A minibinder against a TetR regulatory protein from Frankiaceae

Target: MATLTARRDDARRNRETILRVADGAFADGSDAVPLDEIARRAGLGRATVYRHFPDRHALAVAVAAQNLEALREVVRADGDDRCPFRDILGMVFSTQASMRPLVALMLELPVREQLQYTEALIEALTPPFRQAQADGELRPDAEPADLALVMAMINTAVDAVPVGLDHGAALRRIVTTILDGLFGPSTPVDDQDRADGPEEPAAAGSRCRTRRFV

Starting binder: QSVVEQVRDLLKNSGSGSLPFFDIAKVQYKYFKENVNDDDNIEEIEKTLKDVKSALVDYAVDNDDDPDKADKAFLLYAIIYKMYEYEIKRRKQ

Backbone model:
Amino acid sequence: MATLTARRDDARRNRETILRVADGAFADGSDAVPLDEIARRAGLGRATVYRHFPDRHALAVAVAAQNLEALREVVRADGDDRCPFRDILGMVFSTQASMRPLVALMLELPVREQLQYTEALIEALTPPFRQAQADGELRPDAEPADLALVMAMINTAVDAVPVGLDHGAALRRIVTTILDGLFGPSTPVDDQDRADGPEEPAAAGSRCRTRRFV
Amino acid sequence: QSVVEQVRDLLKNSGSGSLPFFDIAKVQYKYFKENVNDDDNIEEIEKTLKDVKSALVDYAVDNDDDPDKADKAFLLYAIIYKMYEYEIKRRKQ
Repeated sequence: MATLTARRDDARRNRETILRVADGAFADGSDAVPLDEIARRAGLGRATVYRHFPDRHALAVAVAAQNLEALREVVRADGDDRCPFRDILGMVFSTQASMRPLVALMLELPVREQLQYTEALIEALTPPFRQAQADGELRPDAEPADLALVMAMINTAVDAVPVGLDHGAALRRIVTTILDGLFGPSTPVDDQDRADGPEEPAAAGSRCRTRRFV
Repeated sequence: QSVVEQVRDLLKNSGSGSLPFFDIAKVQYKYFKENVNDDDNIEEIEKTLKDVKSALVDYAVDNDDDPDKADKAFLLYAIIYKMYEYEIKRRKQ
């Protein structure tokens, strides 16, 4: 009994370590990171990593599921921790635009599995979407299902940006343009401006800006 | 009203505002989803894509004093065309 419990605890900690390392690698890289490199960064044996995640697609699915649960926590936040819905969508779209190795692996899944993830994401976003419409912040003629179109547009844009352009700037421009179409234009600000804005030491906005909504 | 007429109306009605990315993409994507599974529609869809490209090129030319508007129009068409390619590929599987 105690030996079995200790092995289950070790397996759980190893899984959590692998997922944390993978999430960081997907956030950093323009290229997919091999499972052997994930193992090296996690300080784990190759066999241990392959036991948990037989291939990079299984790993990508698990990271995406972790990110979806983080999104659900942000959506449920209230009071001082509440995040405006424009900011939630901004982080979702920006994460989709920036975590390209993760998105590329997810797009290689069977279409049915891609749809299941998209439907779960839309379901999580639907209550705050409807609240934002009721508050007059989000255009009343948009539907939560339109978010699937937006995510498809962002994923498509990665393949469409010509070689030689700054991909980050182009994708950021696309995200901003889409948000302006849904919520109306934001006041223009300096791109380095987060430190200069009229923020308070109680940085509630810091929580809203998680980069892992995919 | 045809898809290209809807796109031209959206572009015309944007006035001095931003290119209506979301609205144009929504019209186009709905059209692809509704029509791409019928082989008899493919020639018409591809003609529509050429007409939408022409509409976005006309917009870019009309706004050549604002490189951001022209860049966004070219990006929007590239996205629309890639969305079509994905729908065609999905259909064949």

The site was largely helical, with hydrophobic target residues (L149, V150, M153, I174, L182) alongside charged ones (R139, D146, R173). From its second helix, the 93-residue binder set F21 against I174 and T177 and F22 against V150 and L182, while D23 and K26 formed salt bridges with R139 and D146. From its fourth, I79 met M153, and D68 and D71 paired with R173. Every residue numbered above 100 here belongs to the target.

All structures and outcomes were computed, and none was tested by experiment.

1. With S18R and M83L, the first variant outperformed the start in silico and became the best design so far. The loop serine had no lasting contact, whereas arginine reached target P185. In the fourth helix, methionine had only grazed L149, M153 and T156, while leucine settled against A152 and M153. Either the longer reach or the closer hydrophobic fit could have helped.

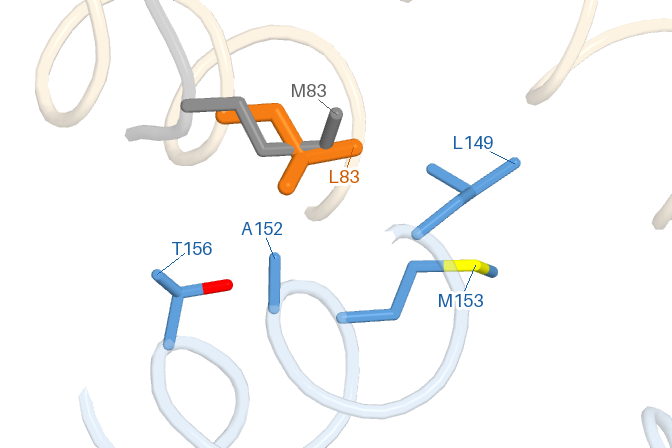
M83L beside target L149, A152, M153 and T156, with the old side chain gray, the new one orange and target residues blue. Only one of the repeated predictions is pictured each time, with dashes for its possible hydrogen bonds; the text follows the consensus of the predictions, so the two can differ.

2. R18P, D68M and K82S together scored far below the best design so far. Proline lost P185, methionine gave up the salt bridge to R173, and serine traded contacts with D159 and A160 for a hydrogen bond to T156. The binder shifted, loosening its K26 and K72 from the target. Blame could not be assigned to one edit.

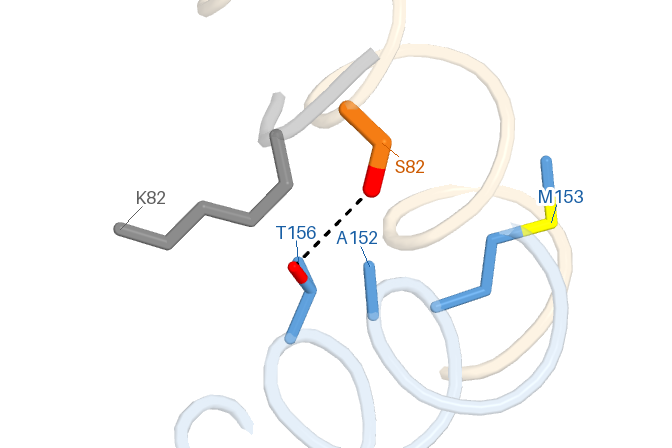
K82S near target A152, M153 and T156, with the old binder laid onto the new pose.

3. The pair D68Y and L75R was strongly disfavored by the calculation, which found no reliable placement for the binder. Tyrosine removed the charge that had paired with target R173, and arginine put a charge where leucine had rested against I174. Both were plausible liabilities.

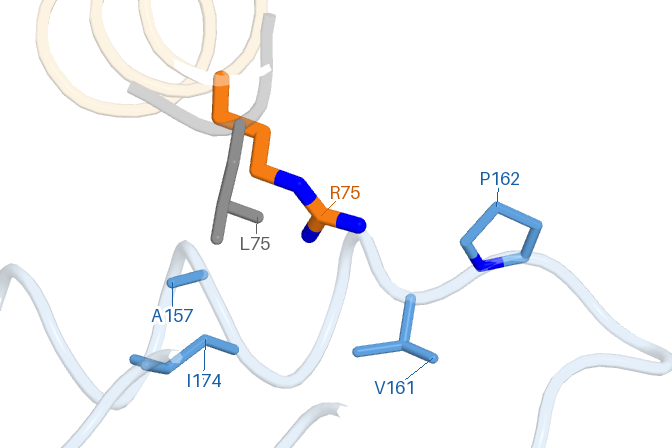
L75R with target A157, V161, P162 and I174.

4. Combining K72R with K82Q was computed to be highly unfavorable. The binder's fourth-helix lysines had lain against target T177 and against D159 and A160, respectively. Although both replacements were long and polar, the binding mode became uncertain, leaving no contacts to explain the decline.

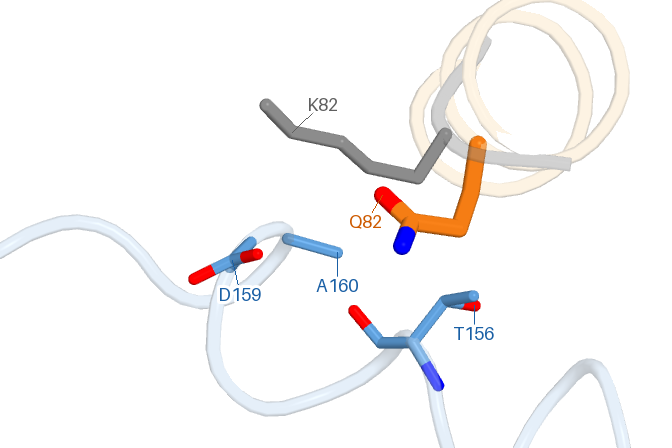
K82Q near target T156, D159 and A160, with the variant laid onto the earlier pose.

5. A variant carrying A25F and K26S underperformed badly in silico and could not be placed with confidence. The small alanine had sat against target M153, where a ring may have lacked room. Serine had neither lysine's charge for D146 nor its reach toward L149.

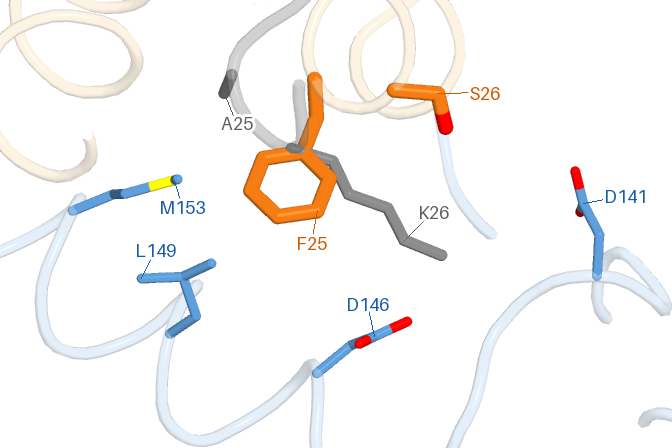
A25F and K26S with target D141, D146, L149 and M153.

6. F21I, F22V and K82R jointly scored far below the best design so far, with no dependable pose. Binder F21 had covered M153 and T177, and F22 had spanned R139, D146, V150 and L182. Smaller, branched side chains probably filled this surface poorly, though arginine's effect near D159 could not be separated.

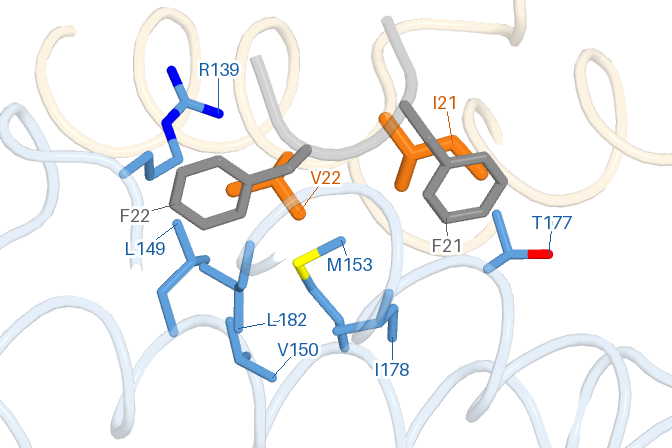
F21I and F22V among target R139, V150, M153, T177 and L182.

7. L83V alone was heavily disfavored, and the modelled complex became unreliable. Leucine had touched target A152 and M153. Valine is also hydrophobic, but it is shorter than leucine or the original methionine and less suited to a helix, so reach or helix stability may have suffered.

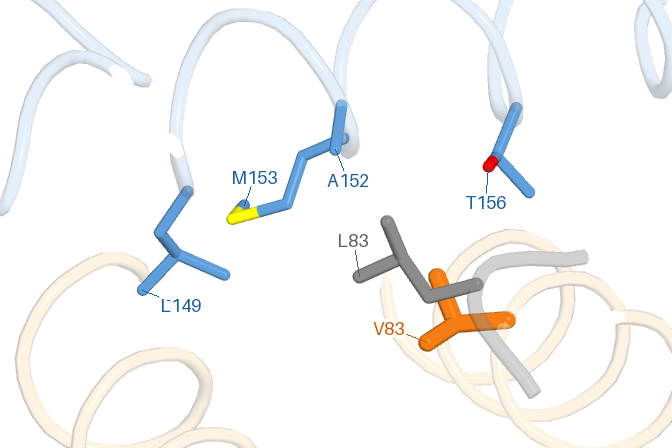
L83V facing target L149, A152, M153 and T156.

8. The single edit F22P was computed to be very unfavorable, yielding no trustworthy pose. It removed the ring lying against target V150 and L182, and proline, lacking a backbone amide hydrogen, may also have disturbed the binder's second helix.

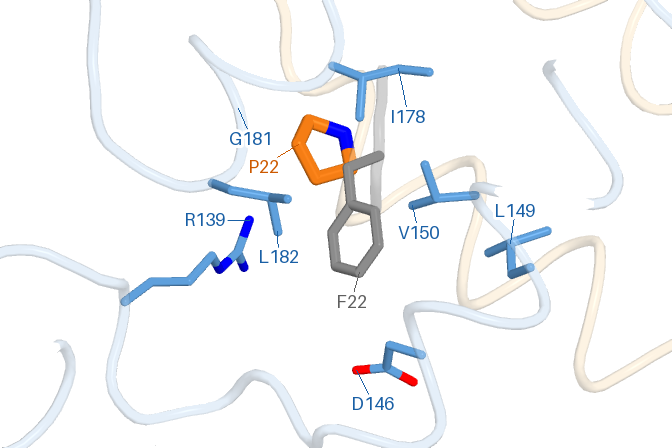
F22P near target R139, D146, V150 and L182, with the variant laid onto the earlier pose.

9. E44A scored above the best design so far and was carried forward. Neither residue at this third-helix position made steady contact with the target, so the interface offered no explanation. Alanine's preference for helices may have helped the binder's own fold.

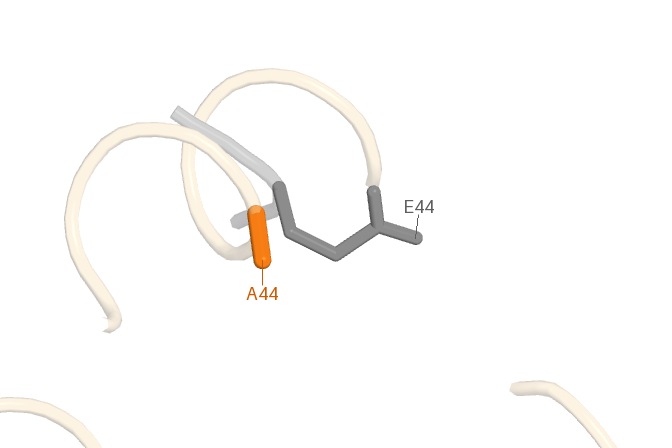
E44A, with no target residue close enough to be drawn.

10. Together, F21M, D23E and K26A underperformed by a wide margin, and the binder's position became doubtful. Methionine replaced the ring against target M153 and T177, and alanine removed the salt bridge to D146. Glutamate kept the charge that paired with R139, but lengthened a side chain already close to the like-charged D141.

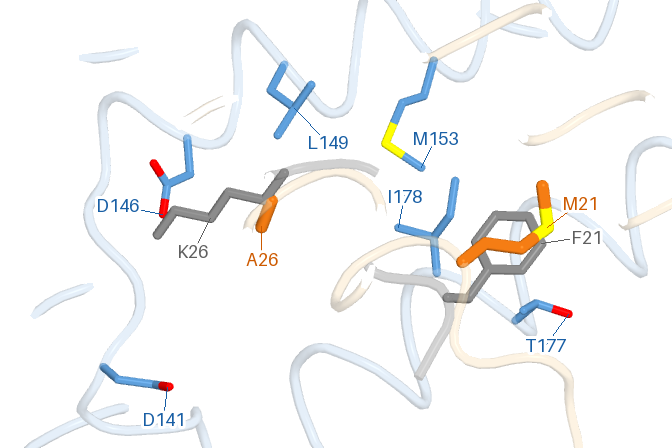
F21M and K26A with target D146, L149, M153 and T177.

11. On its own, F21V was disfavored by the calculation. Valine kept target T177 but lost M153, suggesting that the larger ring was needed to span both. Binder F22 gained contact with R139, but R18 left P185, A78 left A160, and the D71 salt bridge to R173 broke.

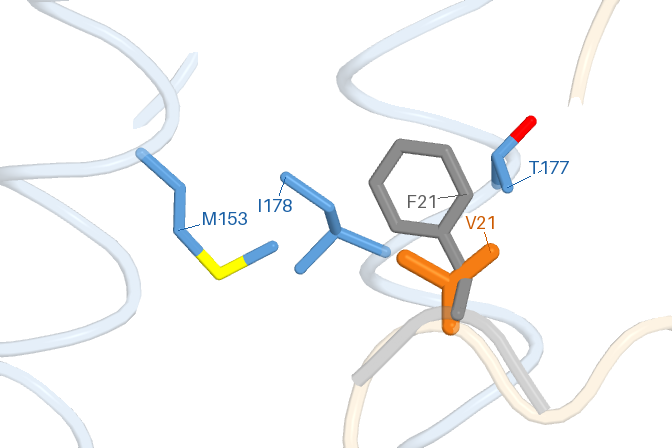
F21V beside target M153, T177 and I178.

12. The variant with Y29I, D71Y and A78I scored far lower than the best design so far and had no credible pose. It replaced the binder's ring against L149, removed a charge partner of R173, and added bulk where alanine had met A160. Any of these could have been responsible.

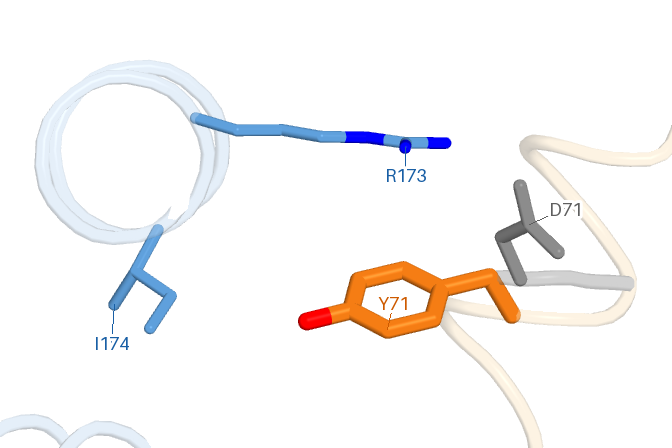
D71Y beside target R173 and I174.

13. V57Y, A78T and K82G were jointly favored by the calculation, giving a new best design so far. Third-helix position 57 had no steady target contact before or after. T78 only brushed T156 and A160, and glycine gave up lysine's contacts with D159 and A160, barely reaching T156. Binder L83 moved from M153 to L149, F22 met R139, and R18 left P185. The helix may have seated better, but no edit could be credited individually.

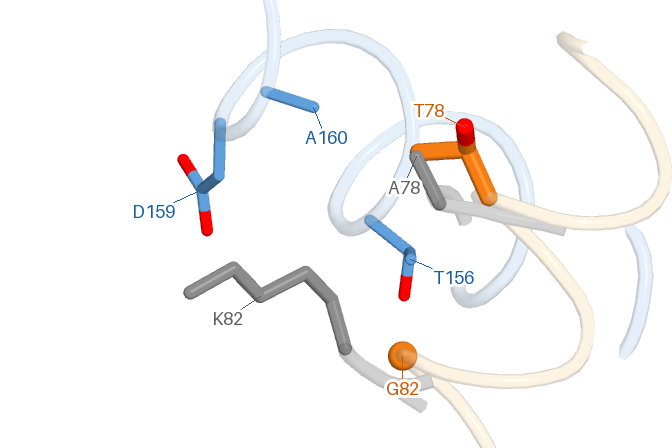
K82G and A78T opposite target T156, D159 and A160.

14. Y29N with D40V underperformed severely in silico. Asparagine still touched target L149, and third-helix position 40 made no lasting contact as either residue. A small amide probably covered the leucine less well than a ring, although valine might instead have harmed the binder's fold.

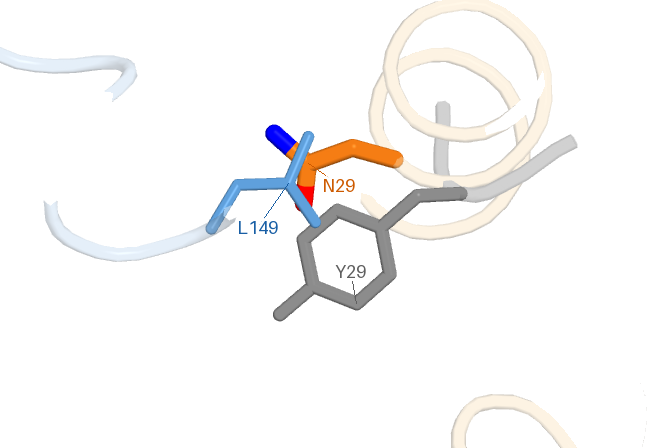
Y29N beside target L149.

15. G82S was computed to be strongly unfavorable. Serine pressed against target T156, which glycine had only skimmed, and binder L83 moved from L149 back to M153. This arrangement seemed to prefer no side chain at 82, though size alone was an incomplete explanation, since earlier designs had accommodated lysine.

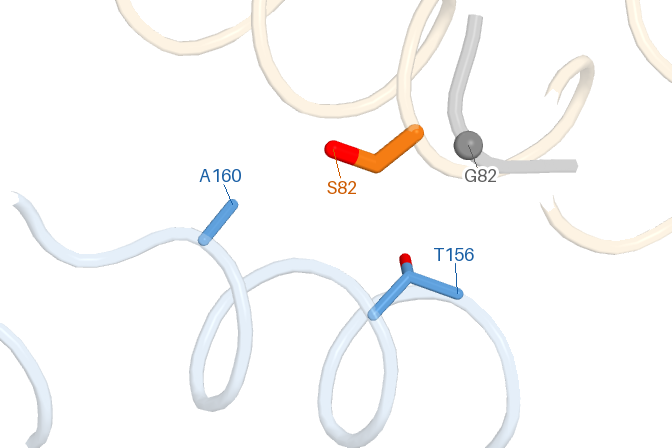
G82S with target T156 and A160.

16. D38N scored about level with the best design so far and was not kept. This loop position had no steady target contact with or without its charge. Binder R18 regained P185, to no evident benefit.

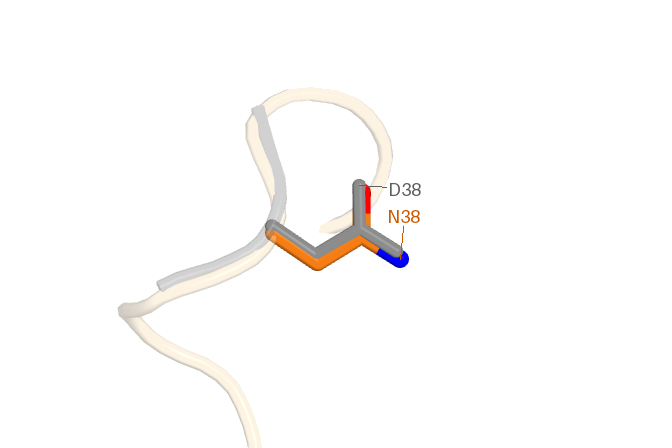
D38N, with no target residue near enough to be drawn.

17. F22Y was sharply disfavored by the calculation. Tyrosine kept target R139 and L182, reached G181 and hydrogen-bonded to D146, but lost V150, while binder K26 no longer lay against D146 and L149. The hydroxyl apparently repositioned the ring, costing more in packing than its hydrogen bond returned.

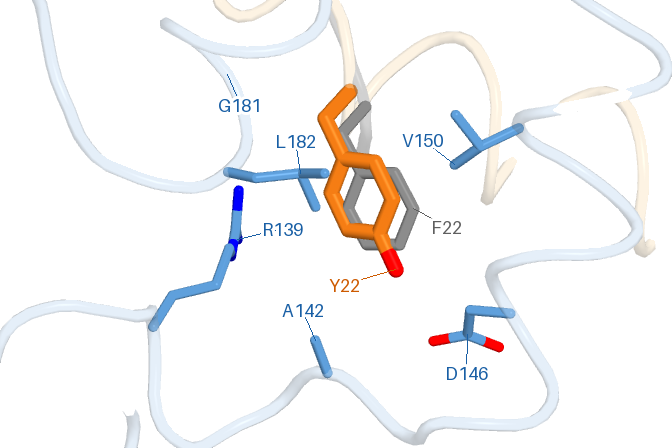
F22Y among target R139, D146, V150, G181 and L182.

The best design overall came from variant 13 and carried S18R, E44A, V57Y, A78T, K82G and M83L. It scored far above the start, with a confidently predicted interface in which R18 hydrogen-bonded to the backbone of target D180.

Final binder: QSVVEQVRDLLKNSGSGRLPFFDIAKVQYKYFKENVNDDDNIEAIEKTLKDVKSALYDYAVDNDDDPDKADKAFLLYTIIYGLYEYEIKRRKQ

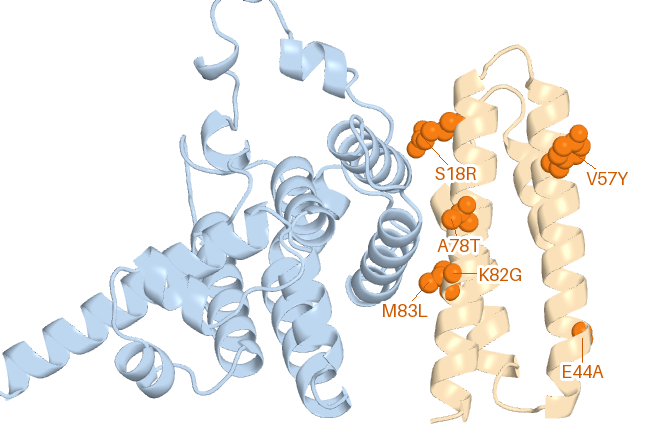
The final complex, with the target pale blue, the binder pale orange and side chains that differ from the start as orange spheres.

For this target, the predictions favored two binder helices covering the hydrophobic surface around L149, V150 and M153. Single edits supported phenylalanine at 21 to span M153 and T177, phenylalanine at 22 against V150 and L182, leucine over valine at 83 near L149 and A152, and glycine over serine at 82 opposite T156. Away from the interface, alanine was preferred to glutamate at 44.

Support was less direct for a small residue at 25, an aromatic one at 29, leucine at 75 against I174, and the charges of D23 and K26 facing R139 and D146, because these were only altered in combination. Binder I79 lay against M153 and A157 but was never varied. The calculations argued against shrinking the hydrophobic anchors, placing proline at 22, or accepting a new hydrogen bond at the expense of existing packing.